# Tuning an antibody Fv against a plasmid stabilization protein

The target is a plasmid stabilization system protein from Alphaproteobacteria, possibly just one domain of it.

Target sequence: MNVNFTPQAIADLGEIHIRISQFDRNAADRVLSRIRQVIEIFESFPLLGREGGVEDTREFAISGLPYTIVYRILSPSDLDILTIVHQRKLYPPQED

Starting heavy (HC) and light (LC) variable domains, each numbered sequentially: VH: QVQLVQSGAEVKKPGSSVKVSCKTSGGTVTSPDSNWVRQAPGQGPEWMGRVNLKYGETNYAQKFQGRITITADKSTSTAYMELSSLTSEDTAIYYCARTLKRGLNQRLLYWGQGTLVTVSS VL: QSVLTQPPSASGTPGQRVTISCSGSSSNFIFSSVNWYQHLPGTAPKLLMSSDGSRPSGVPARFSGSKSGTSASLAISGLRSEDEADYYCASRDSVLNEWVFGGGTKLTVL

Predicted starting complex, target first:
């Protein structure tokens, strides 16, 4: 199965790398390498992620990293990575 | 051992078409994609397009959209690239290439020997 | 279609270490592996290295590749006269689903 990326997903990966590189360039490279390895699994196991809250999407939370991959299966041969979201974007306590 | 064997050199007139074949034999190749790359004199390589040999899906570089057709015959493990409306700027060596494996770390590992296409009046 | 930037030429003497650079400015390049090809006239391009450290069987250990951010490098240690060739970098554009090449570097061994 071919894995394709939306422009948003590539921008998200770039932001992840840039932000981590401010503190540790080697850690940034390792995080992207880990994300790449997980995405490669979808090529053989496209149903590995859970069905997402958005119609026709699937989600995979990466163990040991604060990132969730959101993707969509387009056809028997094609899969799009839609975005990579930081789980903490949903973390700030809601104020009452 | 994986081998990609291309059809022989061709001389073409402007306005005509060329069709180059690429047969894969030997070894095991897990990636379904057959890619086409050309290199004109004095220039770097230029990716033209690909076909998925399993499903027949294609993707073409914008520069060639409307002039290129890439097809596959799975029964013979052969891909074909046809380029129409040739001009002298299309004079180049045309290569087929296949990746070692699928995924983000794809590499164009297996290359054909190249097919020289000369376009002259 | 984007193009990767390489110096047009490089040179060295036998035994020296030479590096050839390749740069791209997109987030797609930052994420992608970079592949290096040796190209001799009259032959097919030969894959030498990827920036992830992988090397095809039969490629000498004196060839190495690295990548950091927007830049990748091919290093050739112990330079030999047979290393005189054209060298190209390439990466896959995962948004456009295309391959992108550098303009090439002609390496001269003095």
């Amino acid at each position: 199965m071919n894995v394709n990326f939306t422009p948003q997903a590539i921008a998200d990966l770039g932001e992840i790398h840039i932000r981590i590189s401010q503190f540790d360039r080697n850690a940034a490279d390792r995080v992207l390498s880990r994300i790449r390895q997980v995405i490669e699994i979808f090529e053989s196991f496209p149903l590995l992620g859970r069905e997402g809250g958005v119609e026709d999407t699937r989600e995979f939370a990466i163990s040991g990293l604060p990132y969730t991959i959101v993707y969509r299966i387009l056809s028997p041969s094609d899969l799009d990575i839609l975005t990579i979201v930081h789980q903490r974007k949903l973390y700030p306590p809601q104020e009452d | 051992q994986v081998q990609l064997v291309q059809s022989g050199a061709e001389v073409k007139k402007p306005g005509s078409s060329v069709k180059v074949s690429c047969k894969t034999s030997g070894g095991t190749v897990t990636s379904p994609d057959s890619n086409w790359v050309r290199q004109a004199p004095g220039q770097g390589p230029e990716w033209m397009g690909r076909v998925n040999l399993k499903y027949g899906e294609t993707n073409y570089a914008q520069k060639f959209q409307g002039r290129i057709t890439i097809t596959a015959d799975k029964s013979t493990s052969t891909a074909y690239m046809e380029l129409s409306s040739l001009t002298s700027e299309d004079t180049a060596i045309y290569y087929c290439a296949r990746t070692l494996k699928r995924g983000l770390n794809q590499r164009l590992l297996y290359w054909g020997q190249g097919t020289l296409v000369t376009v002259s009046s | 279609q984007s193009v990767l930037t390489q110096p047009p030429s490089a040179s060295g003497t036998p035994g020296q270490r030479v590096t050839i650079s390749c740069s791209g400015s997109s987030s797609n390049f930052i994420f992608s592996s970079v592949n290096w090809y040796q190209h001799l006239p009259g032959t097919a391009p030969k894959l030498l290295m990827s920036s992830d450290g992988s090397r095809p069987s039969g490629v000498p250990a004196r060839f190495s590749g690295s990548k950091s951010g927007t830049s990748a490098s091919l290093a050739i240690s112990g330079l030999r006269s047979e290393d005189e060739a054209d060298y190209y970098c390439a990466s896959r554009d995962s948004v456009l689903n295309e391959w992108v090449f550098g303009g090439g570097t002609k390496l001269t061994v003095l």

All structures and binding effects here come from computation, not from experiment.

## 1. What does LC S32→G do?

Result: The variant ranks worse than the starting design. LC S32, in CDR-L1, only grazes target R36, yet with glycine the binder has no reliable placement. So light a contact explains little; added loop flexibility may be the cost.

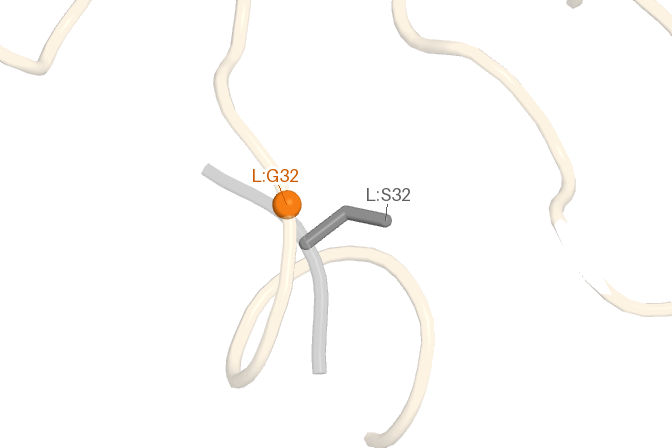
LC S32→G, with no target residue near enough to draw; close-ups show old side chains in gray, new ones in orange and the target in blue. Each close-up shows one of several predicted models, with close polar atoms joined by dashes; a bond that most other predictions lack is treated as absent in the text.

## 2. How does HC N52→F fare?

Result: This mutation is expected to hurt. HC N52, in CDR-H2, brushes target S77, and phenylalanine leaves the complex uncertain. A bulky ring may fit poorly beside this polar residue.

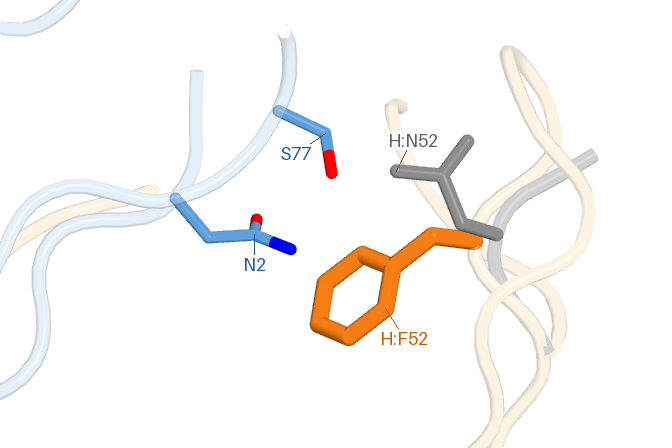
HC N52→F overlaid on the earlier pose, with target N2 and S77.

## 3. What about HC L109→R + LC I30→F + LC S94→A?

Result: The combination ranks better and becomes the running best. In CDR-L1, LC I30 rests against target H17, whereas phenylalanine lies against L13 and G14 of a target helix, where glycine leaves room for a ring. LC A94, in CDR-L3, keeps the serine's packing and backbone hydrogen bond with target F5. HC 109 has no lasting contact either way.

Elsewhere, HC L104 reaches target V3, HC Q106 hydrogen-bonds to target N2, and LC N97 meets target N4, while HC G103 loses its backbone bond to target E43. No single mutation can take the credit.

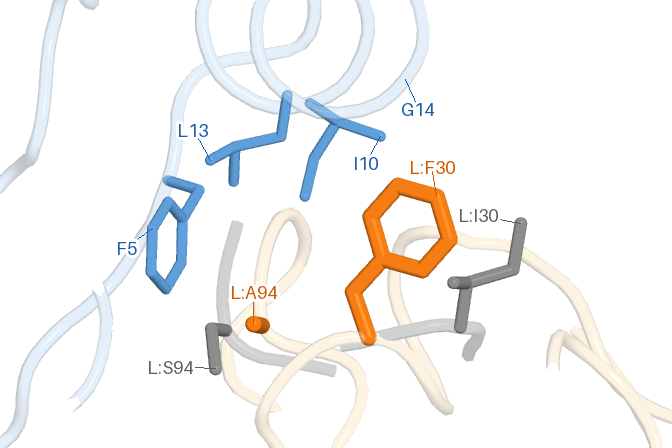
LC I30→F + LC S94→A with target F5, I10, L13 and G14, the old binder overlaid on the new pose.

## 4. What comes of HC D33→N + HC L104→W + LC F31→W?

Result: Predicted affinity falls sharply, and no dependable pose emerges. Beforehand, HC D33 in CDR-H1 hydrogen-bonds to target N2, and HC L104 in CDR-H3 nestles against target V3, F5 and R36. LC F31 in CDR-L1 sits among target F5, L13, L32, I35, R36 and I39. The tryptophans may overfill these sites, but their effects cannot be separated from the lost charge.

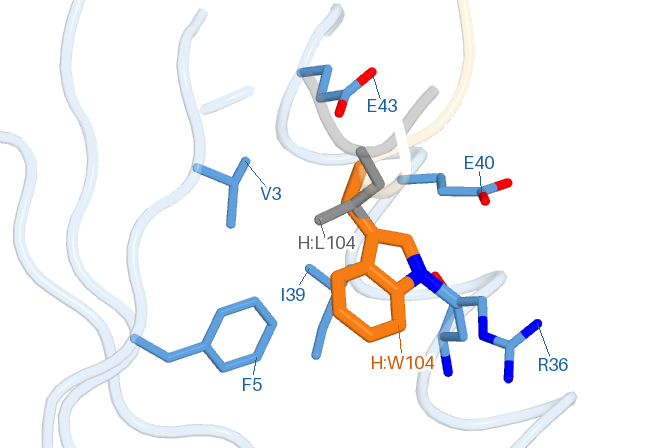
HC L104→W with target V3, F5, R36, I39, E40 and E43.

## 5. How does HC E57→R + HC L104→F + LC S26→G compare?

Result: It ranks far worse, with its placement unresolved. HC E57, in CDR-H2, hydrogen-bonds to target S75 and S77 despite the like charge of nearby D78. Arginine could relieve that repulsion but might forfeit the bonds. HC 104 also gains bulk, and LC S26, which skims target I10, loses its side chain. Any of these could be responsible.

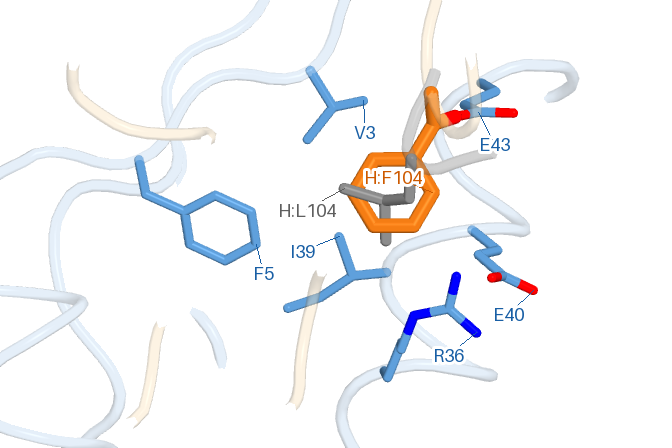
HC L104→F with target V3, F5, R36, I39, E40 and E43.

## 6. What happens with HC Y55→V + LC S26→A + LC F30→S?

Result: These mutations are expected to reduce affinity greatly, and the pose becomes unreliable. They remove the HC Y55 ring from target P76 and the LC F30 ring from target L13 and G14, while altering a marginal contact with target I10. Lost packing is a plausible cause, though no mutation is isolated.

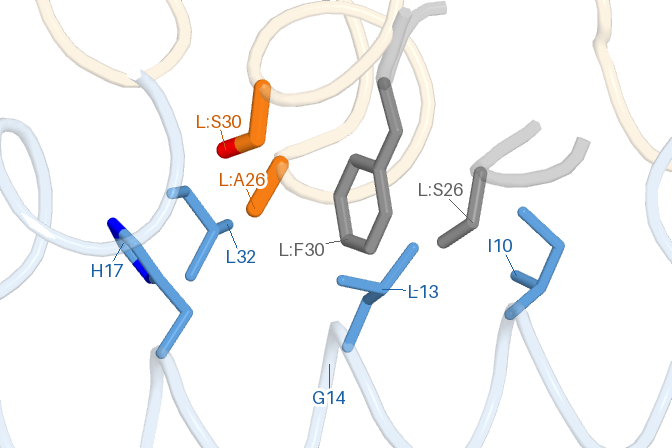
LC F30→S + LC S26→A with target I10, L13, G14, H17 and L32.

## 7. What does HC R107→Y change?

Result: It is expected to enhance affinity and joins the running best. Neither side chain at this CDR-H3 position holds a steady target contact. However, HC K101 now forms a salt bridge with target E43 and hydrogen-bonds to target N2 and the M1 backbone. HC L104 gives up target F5 and its backbone bond to E43. The benefit appears indirect, perhaps through a resettled loop.

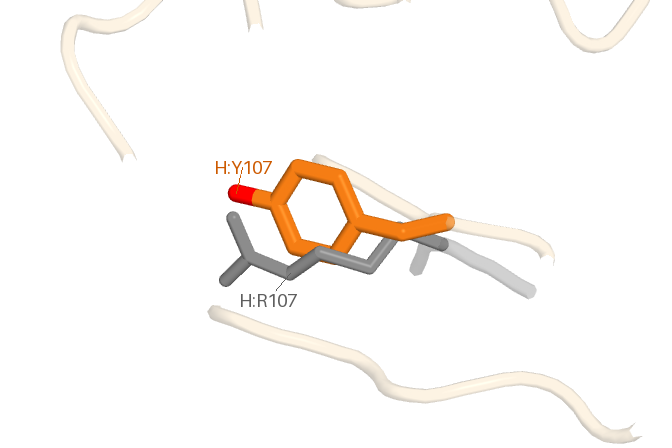
HC R107→Y, with no target residue near enough to draw.

## 8. Where does HC D33→Y land?

Result: The variant ranks far worse. Aspartate hydrogen-bonds to target N2, while tyrosine only brushes N2 and S77. HC K101 also loses its bond to N2, and LC F31 its contact with target L32. The short carboxylate probably helps organize the polar network here.

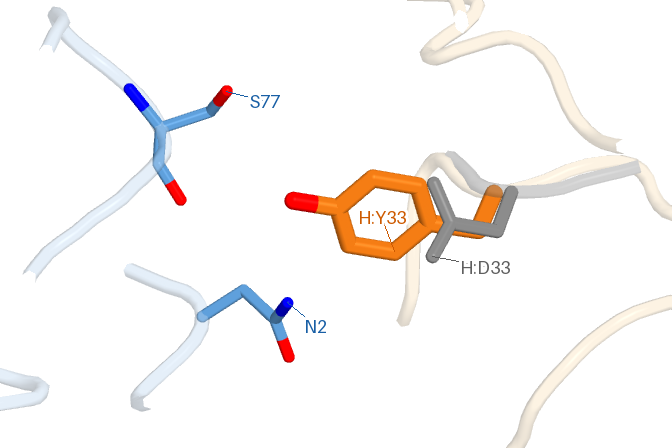
HC D33→Y with target N2 and S77.

## 9. How does LC F31→T perform?

Result: It is expected to hurt badly, and the binder cannot be placed with confidence. Phenylalanine fills a largely hydrophobic patch formed by target F5, L13, L32, I35, R36 and I39. Threonine is probably too small and polar to replace it.

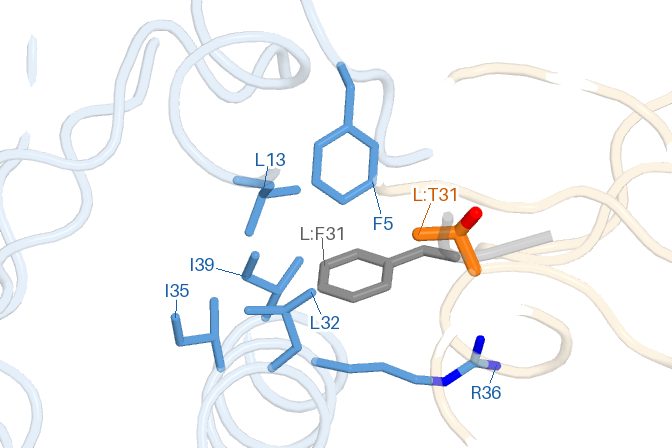
LC F31→T with target F5, L13, L32, I35, R36 and I39.

## 10. What follows from HC L104→N?

Result: A large drop in affinity is predicted. In the running best, leucine lies against target V3, R36, I39, E40 and E43, with a backbone bond to E40. Asparagine touches and hydrogen-bonds to E40 alone. That polar contact apparently cannot replace broad nonpolar packing.

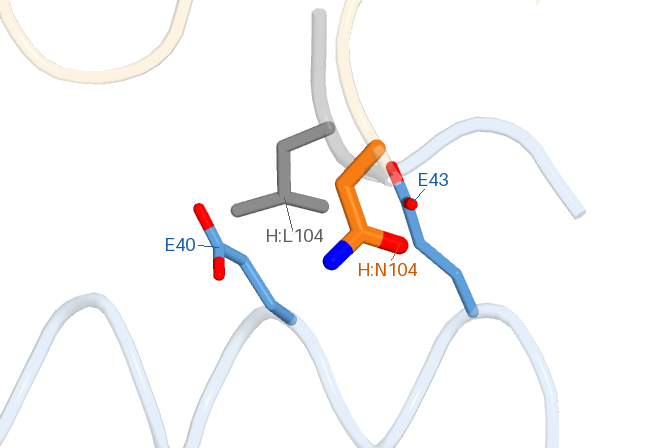
HC L104→N with target E40 and E43, the old binder overlaid on the new pose.

## 11. What does HC G103→D bring?

Result: This one ranks far worse and yields no trustworthy pose. The CDR-H3 glycine passes close to target E40 and E43. Aspartate adds bulk and negative charge beside these acids, and both may be unwelcome.

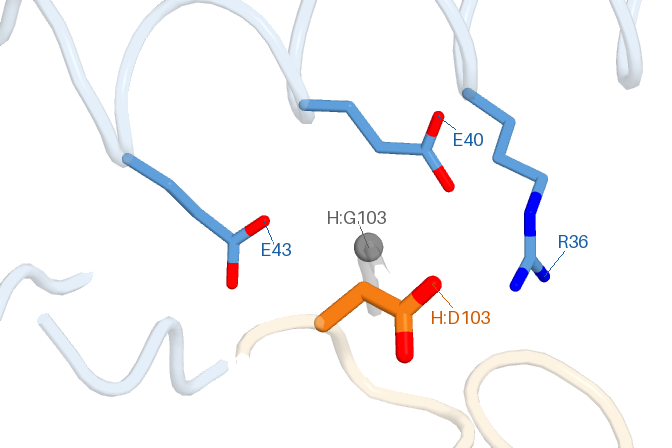
HC G103→D overlaid on the earlier pose, with target R36, E40 and E43.

## 12. What is the effect of LC F31→Q?

Result: Affinity is expected to suffer greatly. Glutamine makes no stable contact with the patch that phenylalanine fills. The binder shifts, and HC E57 loses its bonds to target S75 and S77. Together with the threonine variant, this suggests that the ring anchors the whole pose.

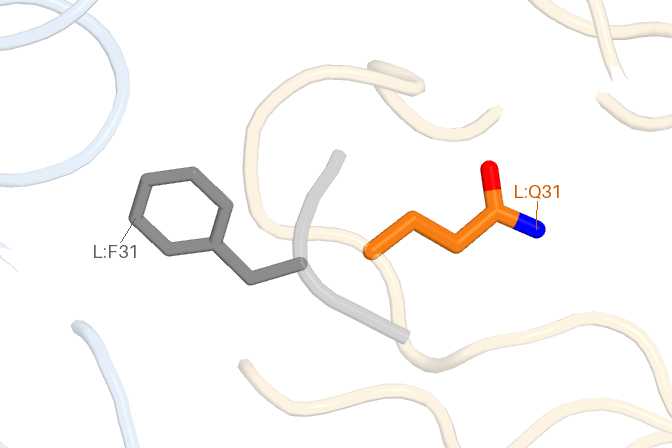
LC F31→Q, the old binder overlaid on the new pose, with no target residue near enough to draw.

## 13. How does HC Y55→M measure up?

Result: It ranks worse. Methionine still leans on target P76, although LC F30 loses a contact with target L32. The contacts give no clear explanation, but a flat ring may suit proline better than a flexible chain does.

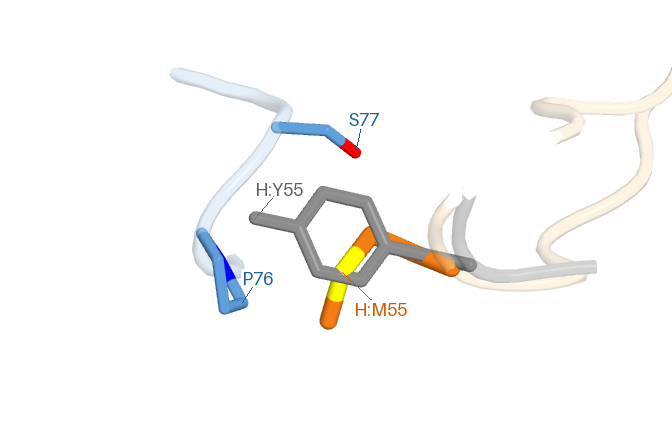
HC Y55→M with target P76 and S77.

## 14. What happens with HC G103→M?

Result: The mutation is expected to reduce affinity. Methionine presses against target E40, but HC L104 loses its backbone bond to that residue, and LC F31 loses target L32. Since neutral and acidic replacements both fare poorly, the loop may need glycine's compactness or backbone freedom.

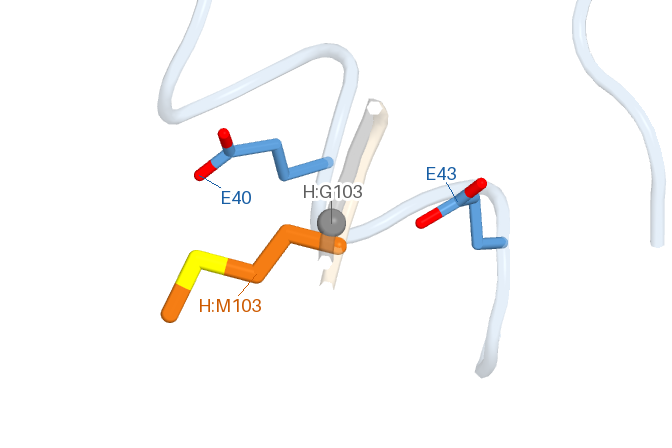
HC G103→M with target E40 and E43.

## 15. What about HC N105→G + LC R92→K + LC V95→R?

Result: The set ranks far worse, leaving the binding mode uncertain. HC N105, in CDR-H3, hydrogen-bonds to target R36, which a glycine cannot do without a side chain. In CDR-L3, LC R92 bonds to target N4 and the V3 backbone, while LC V95 covers target P7 and I10. Lysine offers fewer donors, and arginine brings charge to a nonpolar spot. The blame cannot be apportioned.

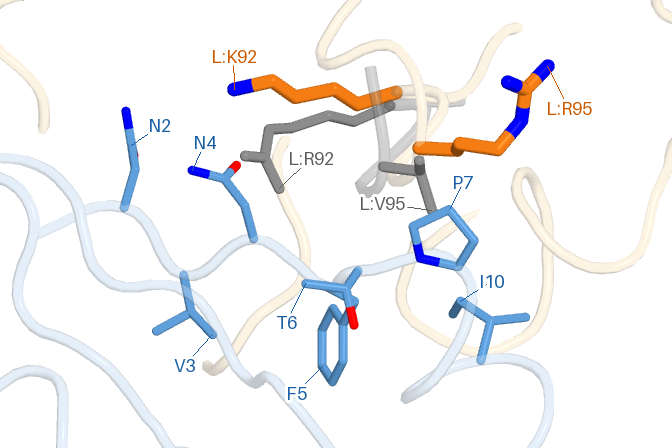
LC V95→R + LC R92→K overlaid on the earlier pose, with target residues N2 through P7 and I10.

## 16. How does HC L104→I turn out?

Result: It is expected to hurt. Isoleucine keeps target V3, R36 and E40, but loses I39, E43 and the backbone bond to E40. It fares less badly than asparagine, suggesting that both hydrophobicity and leucine's particular branching matter.

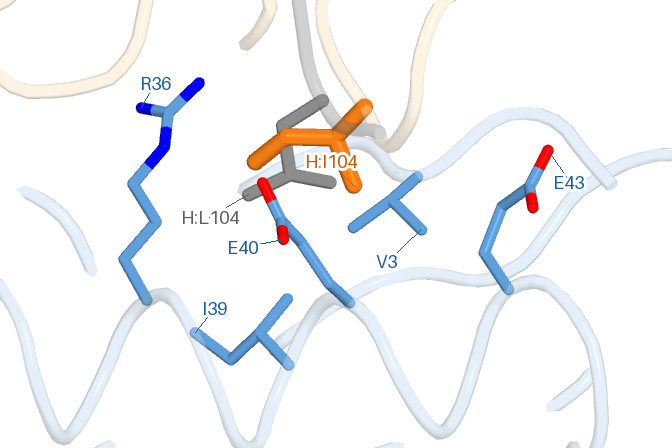
HC L104→I with target V3, R36, I39, E40 and E43.

## 17. What does LC N97→K do?

Result: The variant ranks better and takes over as the running best. This CDR-L3 lysine retains the asparagine's contact with target N4 and adds a salt bridge to D80 on a target strand. The charge pairing likely outweighs the loss of LC R92's bond to the target V3 backbone.

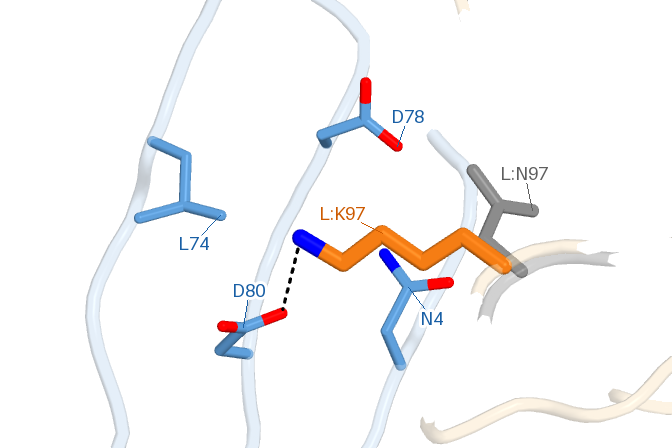
LC N97→K with target N4, L74, D78 and D80.

## 18. What comes of HC S34→A?

Result: It ranks about the same, so the running best keeps serine. Neither residue at this CDR-H1 position engages the target steadily. LC V95 picks up a contact with target F5, with no evident benefit.

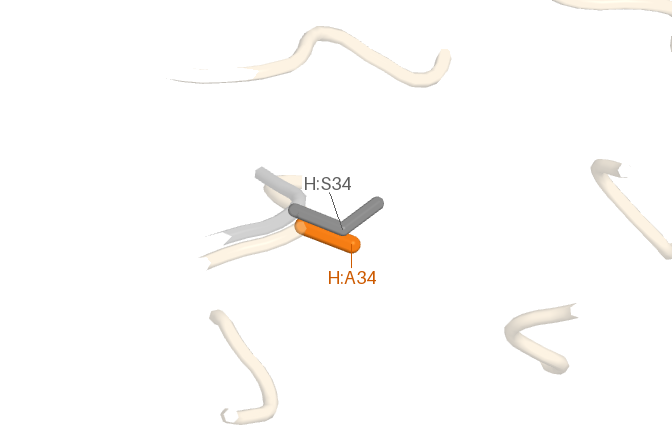
HC S34→A, with no target residue near enough to draw.

## The final design

The overall best is variant 17, carrying HC R107→Y + HC L109→R + LC I30→F + LC S94→A + LC N97→K. It ranks far better than the start, and its interface is confidently predicted.

Final sequences: VH: QVQLVQSGAEVKKPGSSVKVSCKTSGGTVTSPDSNWVRQAPGQGPEWMGRVNLKYGETNYAQKFQGRITITADKSTSTAYMELSSLTSEDTAIYYCARTLKRGLNQYLRYWGQGTLVTVSS VL: QSVLTQPPSASGTPGQRVTISCSGSSSNFFFSSVNWYQHLPGTAPKLLMSSDGSRPSGVPARFSGSKSGTSASLAISGLRSEDEADYYCASRDAVLKEWVFGGGTKLTVL

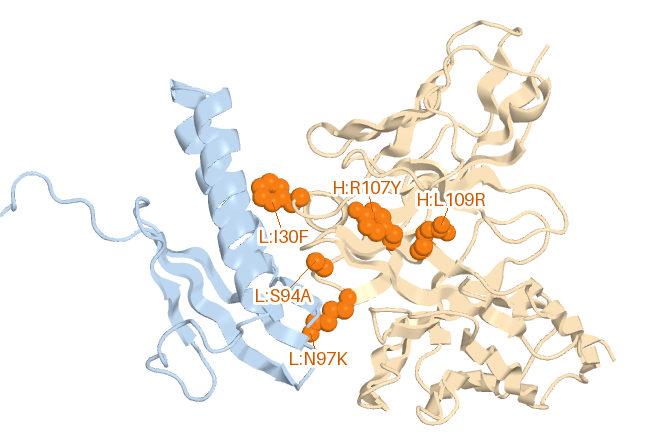
The final complex, with the target pale blue, the binder pale orange and side chains that differ from the start as orange spheres.

## What this target wants

The predictions favor well-fitted hydrophobic anchors: phenylalanine at LC 31 against target F5, L13 and R36, and leucine at HC 104 against target V3 and the helical residues from R36 to E43. HC Y55 covers target P76. LC F30 adds packing on target L13 and L32, though its contribution is never isolated.

Around these, the models favor complementary polar groups. HC D33 and HC Q106 bond to target N2, LC R92 to target N4, and the LC A94 backbone to target F5. HC K101, HC R50 and LC K97 pair with target E43, D78 and D80, respectively. Tyrosine is preferred to arginine at HC 107, apparently indirectly.

The predictions argue against polar replacements for the anchors, added side chains at HC G103, rings at HC 33 or HC 52, and glycine at LC 32. Larger aromatics at the anchors also look risky, although they appear only alongside other mutations.